The target was a putative pterin-4-alpha-carbinolamine dehydratase.

Target sequence: MQDRIDELTQWQSADDALHARFLTGSFVSGVRFINAIADAAEAAGHHPDVDLRFPHVDISLTSHDAGSITDKDIDLANEISQIAGDQGIDAEI

Starting nanobody, numbered sequentially rather than by an antibody scheme: QWQLVESGGGLVQAGGSLRLSCTASGFTVSDQYVGWYRQTAGNEREWVAFITPDGIENYADSVKGRFTISRDNAKNTVYLQMNSLKPEDTAVYYCATYDDSGSSPGSSEVYWGQGTPVTVSS

Computed backbone of the complex, before any changes:
Amino acid sequence: MQDRIDELTQWQSADDALHARFLTGSFVSGVRFINAIADAAEAAGHHPDVDLRFPHVDISLTSHDAGSITDKDIDLANEISQIAGDQGIDAEI
Amino acid sequence: QWQLVESGGGLVQAGGSLRLSCTASGFTVSDQYVGWYRQTAGNEREWVAFITPDGIENYADSVKGRFTISRDNAKNTVYLQMNSLKPEDTAVYYCATYDDSGSSPGSSEVYWGQGTPVTVSS
Repeated sequence: MQDRIDELTQWQSADDALHARFLTGSFVSGVRFINAIADAAEAAGHHPDVDLRFPHVDISLTSHDAGSITDKDIDLANEISQIAGDQGIDAEI
Repeated sequence: QWQLVESGGGLVQAGGSLRLSCTASGFTVSDQYVGWYRQTAGNEREWVAFITPDGIENYADSVKGRFTISRDNAKNTVYLQMNSLKPEDTAVYYCATYDDSGSSPGSSEVYWGQGTPVTVSS
């Protein structure tokens, strides 16, 4: 588990959750990013917390039924990072 | 009152360069996300670049490698150096900042400059 978390270069673990800030630049680019995330979340049956702001989108992932980070969180975090790369969006580390 | 004033726009030949300036008043540029946006007639504003409070630079794919954002804290000014300009870079360029200092829901604000027009001729 921890080795998979350590491989997530764009994410940080804190308080039993995965966190990332994606630098989307504009509100409209953030909405586009979130729409792609929504498709992935529905397909996975697992959903992040999302905070859309003008210059960035903050994402948090945890498994509330487990009260901790699970493989579902890590899998979706990897997919969200892939979506960001496909859209030319960098993370703030 | 937070204000942003752009300058440095003009007419330039394709392949040329321009440097845009965005001078802030009412806030310190190193405390905020400050970015550049552009708009062509009949289209929505397009994000170009921004600089974070920590000095991290970020660019839209369409300008990576050609444009550079920077800031001069002593002059409270953010710059956009535009190199290798193309006719498709023709737009009105705006700077903007994002104020998220309020703690209440809906308390954040975006402040825009008035814009500086850039024309790139072929």

Nothing was measured experimentally; all structures and binding effects are computational predictions.

## Design 1: S108D

For S108D, the model expected binding to hold. Ser108, in the binder's CDR3, only grazed the target's Arg53, whereas Asp108 formed a salt bridge with it. The cost of drawing both charges out of water may have offset their attraction. The starting nanobody remained the parent.

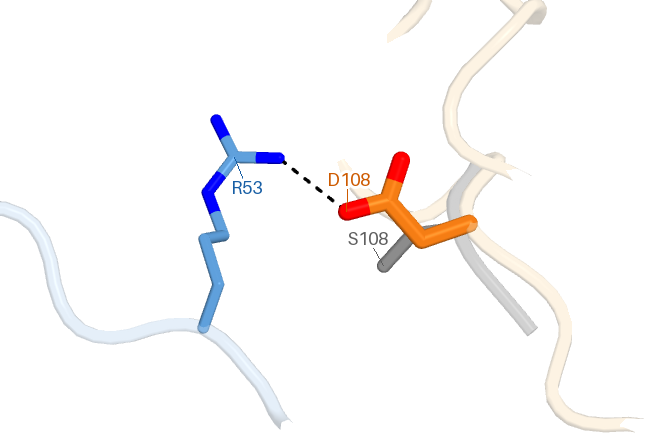
S108D beside target Arg53, with the old side chain in gray, the new one in orange and the target residue in blue. Here and below, any dashes link polar atoms that lie close in one sampled model; only those that persist from model to model count as bonds in the text.

## Design 2: Y33E, D54N and N58R

The Y33E/D54N/N58R variant was expected to bind far more weakly than the parent. In the parent, CDR1's Tyr33 hydrogen-bonded to target Arg21 and Glu92 and lay against Pro55 and His56. In CDR2, Asp54 sat near target Glu92, and Asn58 contacted target Leu23 and Asp90. The variant could not be placed reliably, and no single substitution could be blamed.

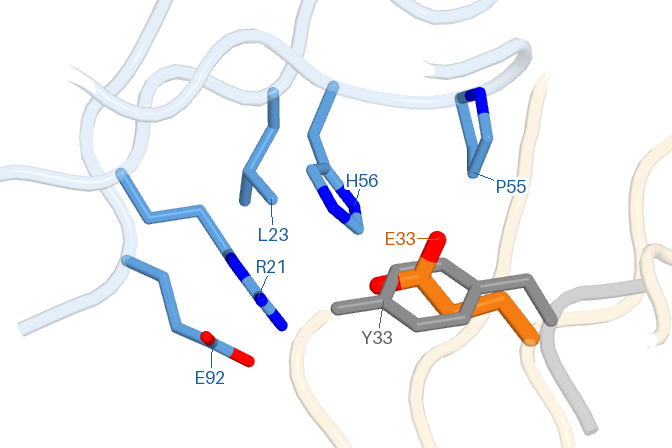
Y33E with target Arg21, Leu23, Pro55, His56 and Glu92.

## Design 3: Y33V, Y98N and S108M

For predicted binding, combining Y33V, Y98N and S108M was severely detrimental. The binder lost two aromatic rings, including that of CDR3's Tyr98, which had covered target Arg53, Phe54 and Pro55. Lost packing was a plausible cause, but no dependable complex emerged to support it.

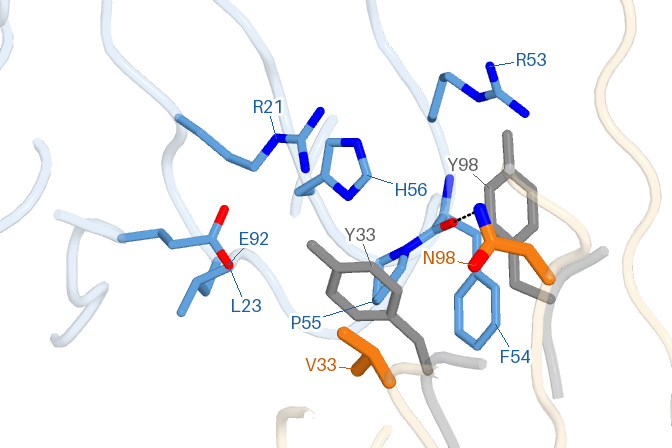
Y33V and Y98N with target Arg21, Leu23, Arg53, Phe54, Pro55, His56 and Glu92.

## Design 4: T52H

With T52H present, the binder's hold was predicted to loosen sharply. Thr52 in CDR2 had only brushed target Glu92. The bulkier histidine may not have fitted there, although the variant's placement was too uncertain to tell.

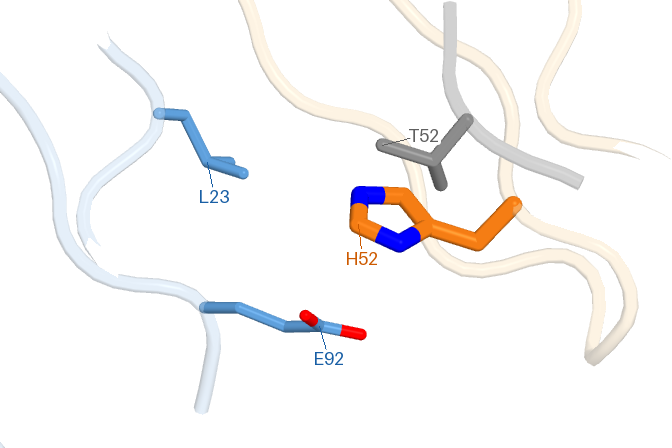
T52H near target Leu23 and Glu92.

## Design 5: F50L

For F50L, the model expected binding to rise. Phe50 in CDR2 had rested on target Leu23 and Gly25, while Leu50 met Leu23 and Pro55. Binder Thr52 gained packing against target Glu92, and binder Asn58 gained a hydrogen bond to the target's Leu23 backbone and packing against Asp90. The smaller side chain perhaps let CDR2 settle closer. This design became the parent.

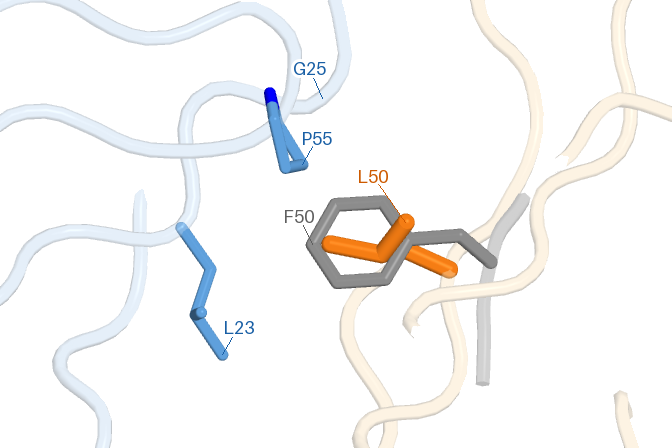
F50L with target Leu23, Gly25 and Pro55.

## Design 6: Y98Q

Compared with the new parent, the Y98Q variant was expected to bind more weakly. Binder Gln98 still touched target Phe54 and hydrogen-bonded to its backbone, but lost the tyrosine's contacts with Arg53 and Pro55. The added bond apparently could not replace a broad ring.

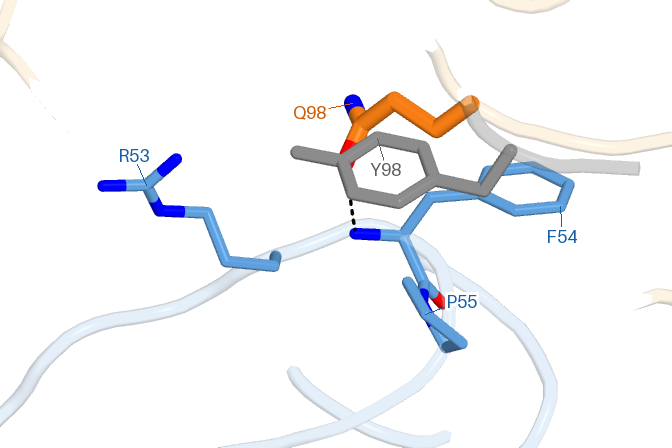
Y98Q against target Arg53, Phe54 and Pro55.

## Design 7: Q32V, Y33F and S108D

As far as modelled binding went, Q32V, Y33F and S108D together were neutral. Binder position 32 made no lasting contact with either side chain. Phe33, lacking a hydroxyl, lost the hydrogen bonds to target Arg21 and Glu92 and lay against Phe54 and Pro55, while binder Asp108 paired with target Arg53. Gains and losses may have cancelled, or all been small.

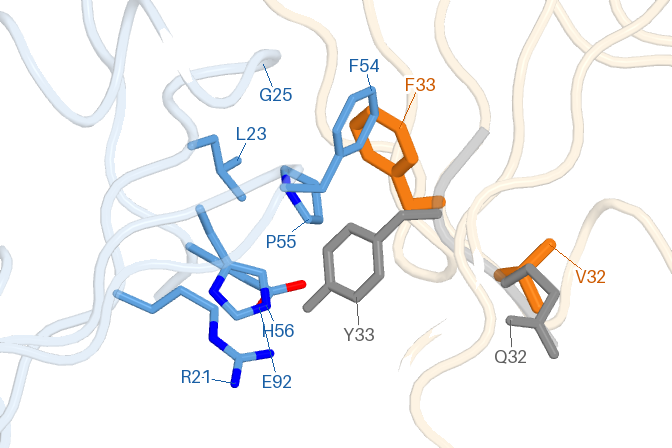
Y33F and Q32V with target Arg21, Leu23, Gly25, Phe54, Pro55, His56 and Glu92.

## Design 8: S108D

With S108D alone added to the Leu50 parent, the binder's grip was predicted to stay about the same. The salt bridge to target Arg53 formed again, but binder Tyr98 lost its contact with that arginine, suggesting an exchange of interactions with no net gain.

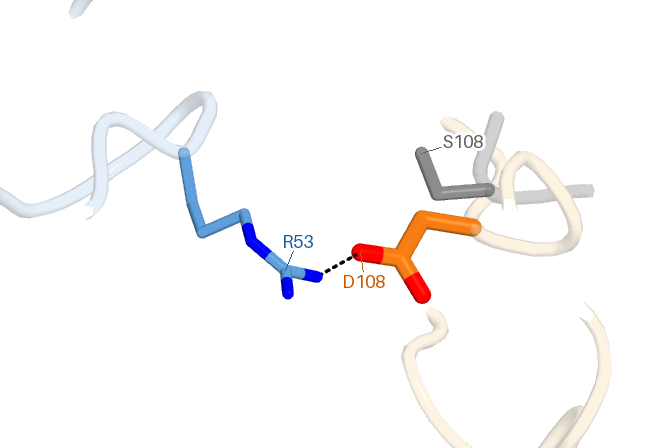
S108D next to target Arg53.

## Design 9: Y33Q, N58S and Y59L

For Y33Q, N58S and Y59L together, the model expected binding to hold. Binder Gln33 kept only the contact with target Pro55. Binder Ser58 left target Leu23 but hydrogen-bonded to Asp90, which binder Leu59 skimmed. The contacts did not explain why this sparser interface did as well.

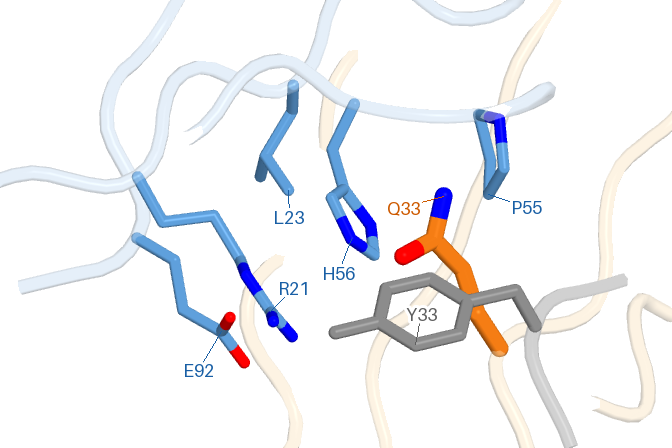
Y33Q with target Arg21, Leu23, Pro55, His56 and Glu92.

## Design 10: D54S

The D54S variant was expected to bind about as tightly as the parent. Binder Asp54 had placed a negative charge near target Glu92, and serine replaced that repulsion with a hydrogen bond. Despite the appealing chemistry, the parent stayed unchanged.

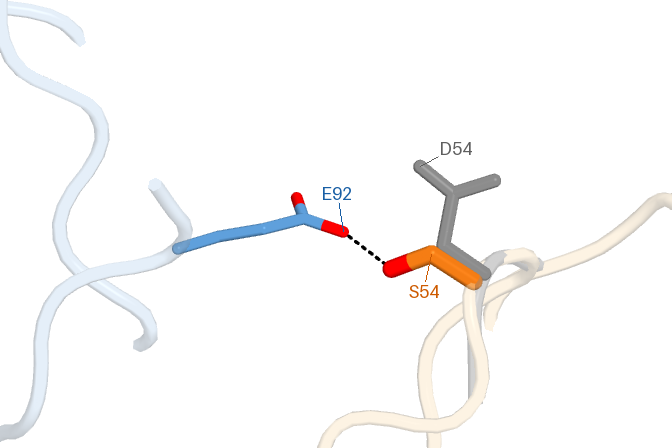
D54S beside target Glu92.

## Design 11: Y59I

In terms of predicted binding, Y59I was neutral. Tyrosine and isoleucine at this CDR2 position both scarcely reached target Gly88, so there was probably little to gain or lose.

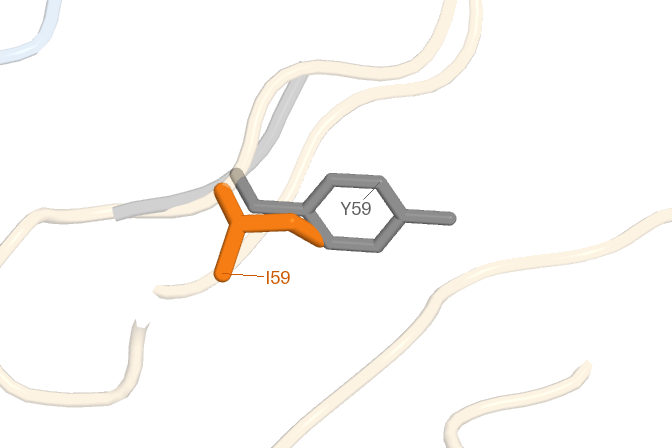
Y59I, with no target residue close enough to draw.

## Design 12: N58F

With N58F in place, the binder's computed hold was essentially unchanged. Phe58 gave up the hydrogen bond to the target's Leu23 backbone and spread across Leu23, Asp90, Ala91 and Glu92. Binder Lys64 gained a salt bridge to target Asp90, but binder Thr52 and Ile56 each lost packing, which may have balanced the gains.

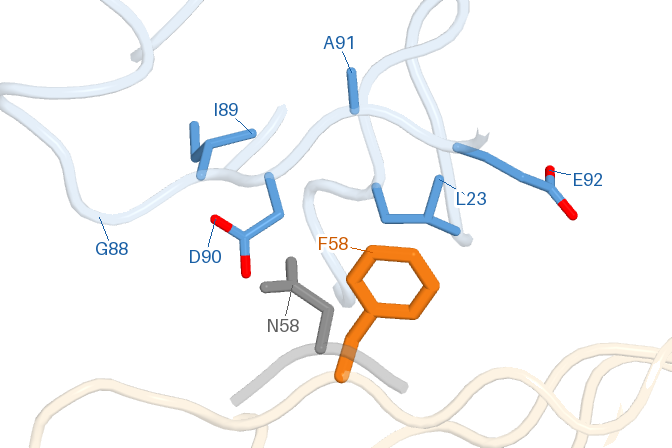
N58F with target Leu23 and the stretch from Gly88 to Glu92.

## Design 13: T52Y

For T52Y, the model expected binding to fall. In this parent, Thr52 touched target Leu23 and hydrogen-bonded to Glu92; tyrosine kept Leu23 but bonded to His56 instead. Binder Tyr33 lost its bonds to target Arg21 and Glu92, and binder Leu50 parted from target Leu23. Together with T52H, this suggested that a ring here crowded its neighbours.

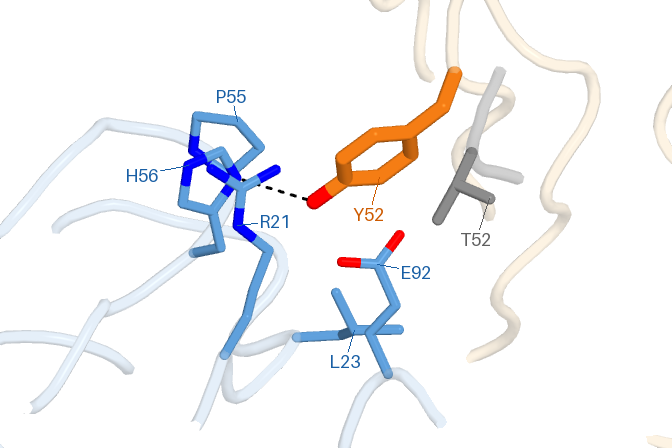
T52Y among target Arg21, Leu23, Pro55, His56 and Glu92.

## Design 14: Y59K

The Y59K variant was expected to bind about as well as the parent. Binder Lys59 made the same glancing contact with target Gly88 as tyrosine had, and its positive charge found no partner on the target.

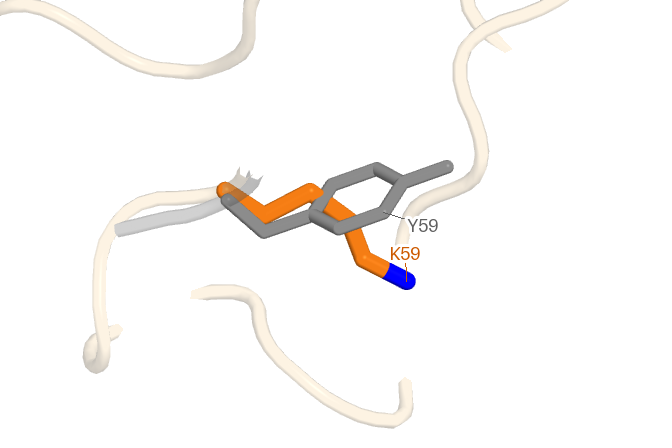
Y59K, with no target residue near enough to show.

## Design 15: L50F, D54S and E57I

As far as predicted binding went, combining L50F, D54S and E57I was strongly beneficial. The restored Phe50 again rested on target Leu23 and Gly25, giving up Pro55. Binder Ser54 removed the like charge near target Glu92, and binder Ile57 grazed target Asp90, where glutamate had made no stable contact.

Binder Tyr33 left target Arg21, His56 and Glu92 to hydrogen-bond with the Gly25 backbone, while binder Asn58 gained bonds to the target's Gly88 backbone and Asp90. Removing two negative charges may have eased CDR2's approach to this acidic patch, but no substitution could be credited alone. This design became the parent.

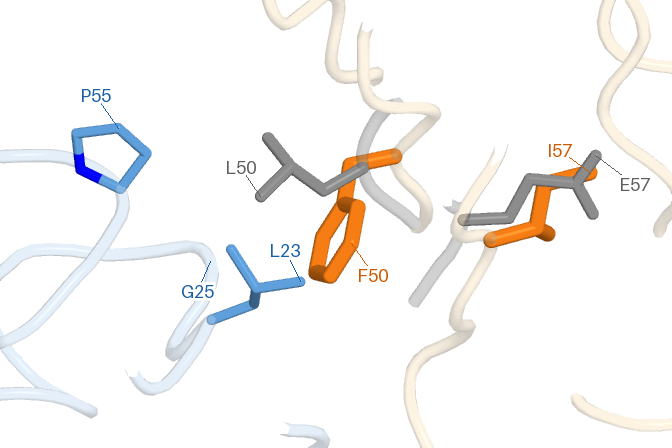
L50F and E57I with target Leu23, Gly25 and Pro55.

## Design 16: N58S

With N58S present, the new parent's hold was predicted to loosen. Serine, probably too short, lost the hydrogen bonds to target Gly88 and Asp90. A new bond between binder Ser108 and target Arg53 apparently did not compensate.

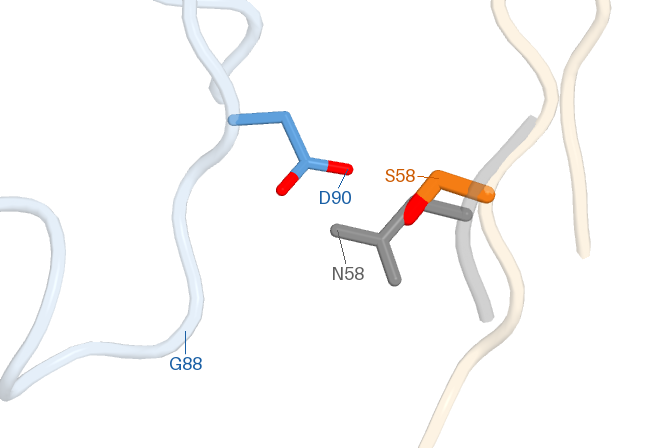
N58S near target Gly88 and Asp90.

## Design 17: Y33I

For Y33I, the model expected binding to fall steeply. Binder Tyr33 had bonded to the target's Gly25 backbone and leaned on Pro55. Isoleucine offers neither a hydroxyl nor a flat ring, a possible reason why no reliable binding arrangement was found.

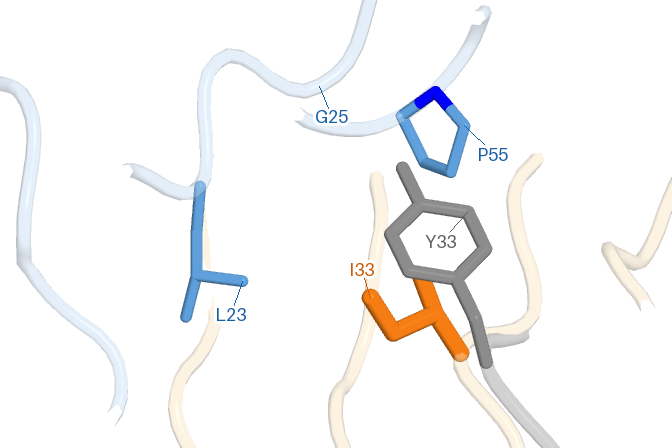
Y33I with target Leu23, Gly25 and Pro55.

## Design 18: N58R

The N58R variant was expected to bind far more weakly than the parent. Binder Arg58 lay against target Asp90 and formed a salt bridge with it, but lost the bond to the Gly88 backbone. The fit of the compact amide seemed to matter more than complementary charge.

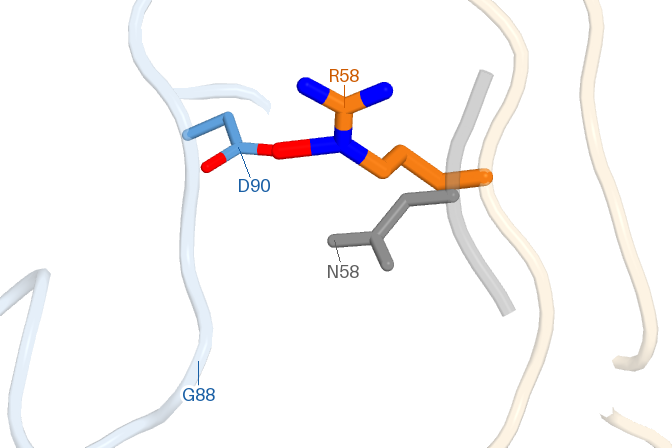
N58R beside target Gly88 and Asp90.

## Design 19: Y33Q

For modelled binding, Y33Q was detrimental. Binder Gln33 lost the bond to the target's Gly25 backbone and only brushed Leu23, Gly25 and Pro55. Glutamine had been tolerated in design 9, so its cost probably depended on the surrounding sequence.

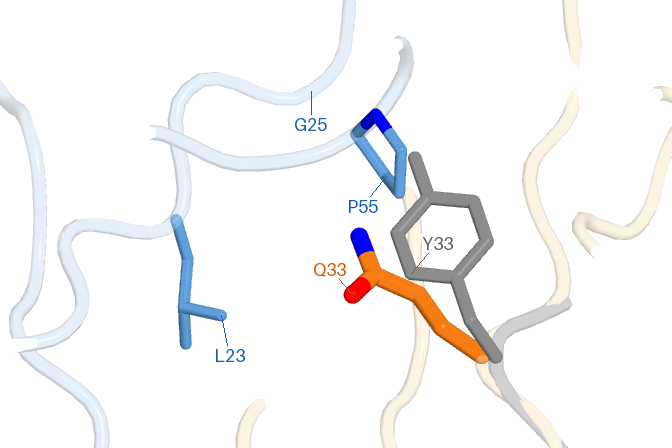
Y33Q with target Leu23, Gly25 and Pro55.

## What the predictions favored

Design 15 was the best overall: QWQLVESGGGLVQAGGSLRLSCTASGFTVSDQYVGWYRQTAGNEREWVAFITPSGIINYADSVKGRFTISRDNAKNTVYLQMNSLKPEDTAVYYCATYDDSGSSPGSSEVYWGQGTPVTVSS

It was predicted to bind far better than the starting nanobody, with a confidently modelled interface. Because position 50 had reverted, it differed from the start only by D54S and E57I.

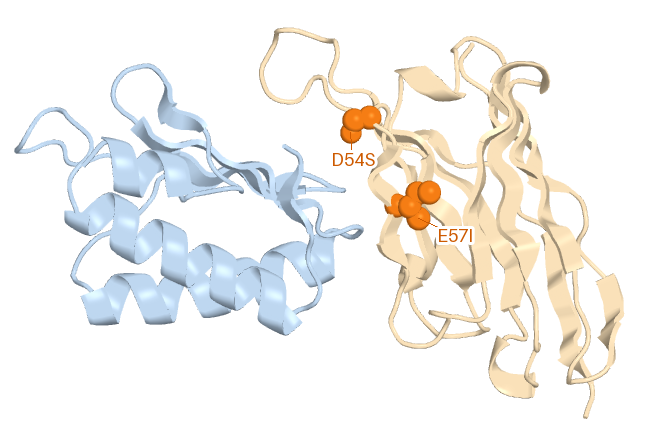
The whole final complex, with the target in pale blue, the binder in pale orange and the side chains changed from the start as orange spheres.

The predictions favored a largely aromatic binder surface. Binder Tyr37, Tyr98, Val110 and Trp112 gathered around target Phe54, while binder Trp47, Phe50, Thr52 and Ile56 covered target Leu23 and Gly25. Among those varied, position 98 did better with a broad ring and position 52 with a small threonine. Leucine beat phenylalanine at position 50 in the starting sequence, but was never tested alongside Ile57.

In the best design, the model preferred binder Tyr33 and Asn58, both hydrogen-bonded to the target's backbone, although an earlier parent had tolerated replacements at each. Uncharged residues at binder positions 54 and 57, near target Glu92 and Asp90, were favored in combination with Phe50. Varying binder position 59 or adding a salt bridge from position 108 brought no predicted gain. The substitutions to avoid were rings at 52, loss of the ring at 98, isoleucine or glutamine at 33, and serine or especially arginine at 58.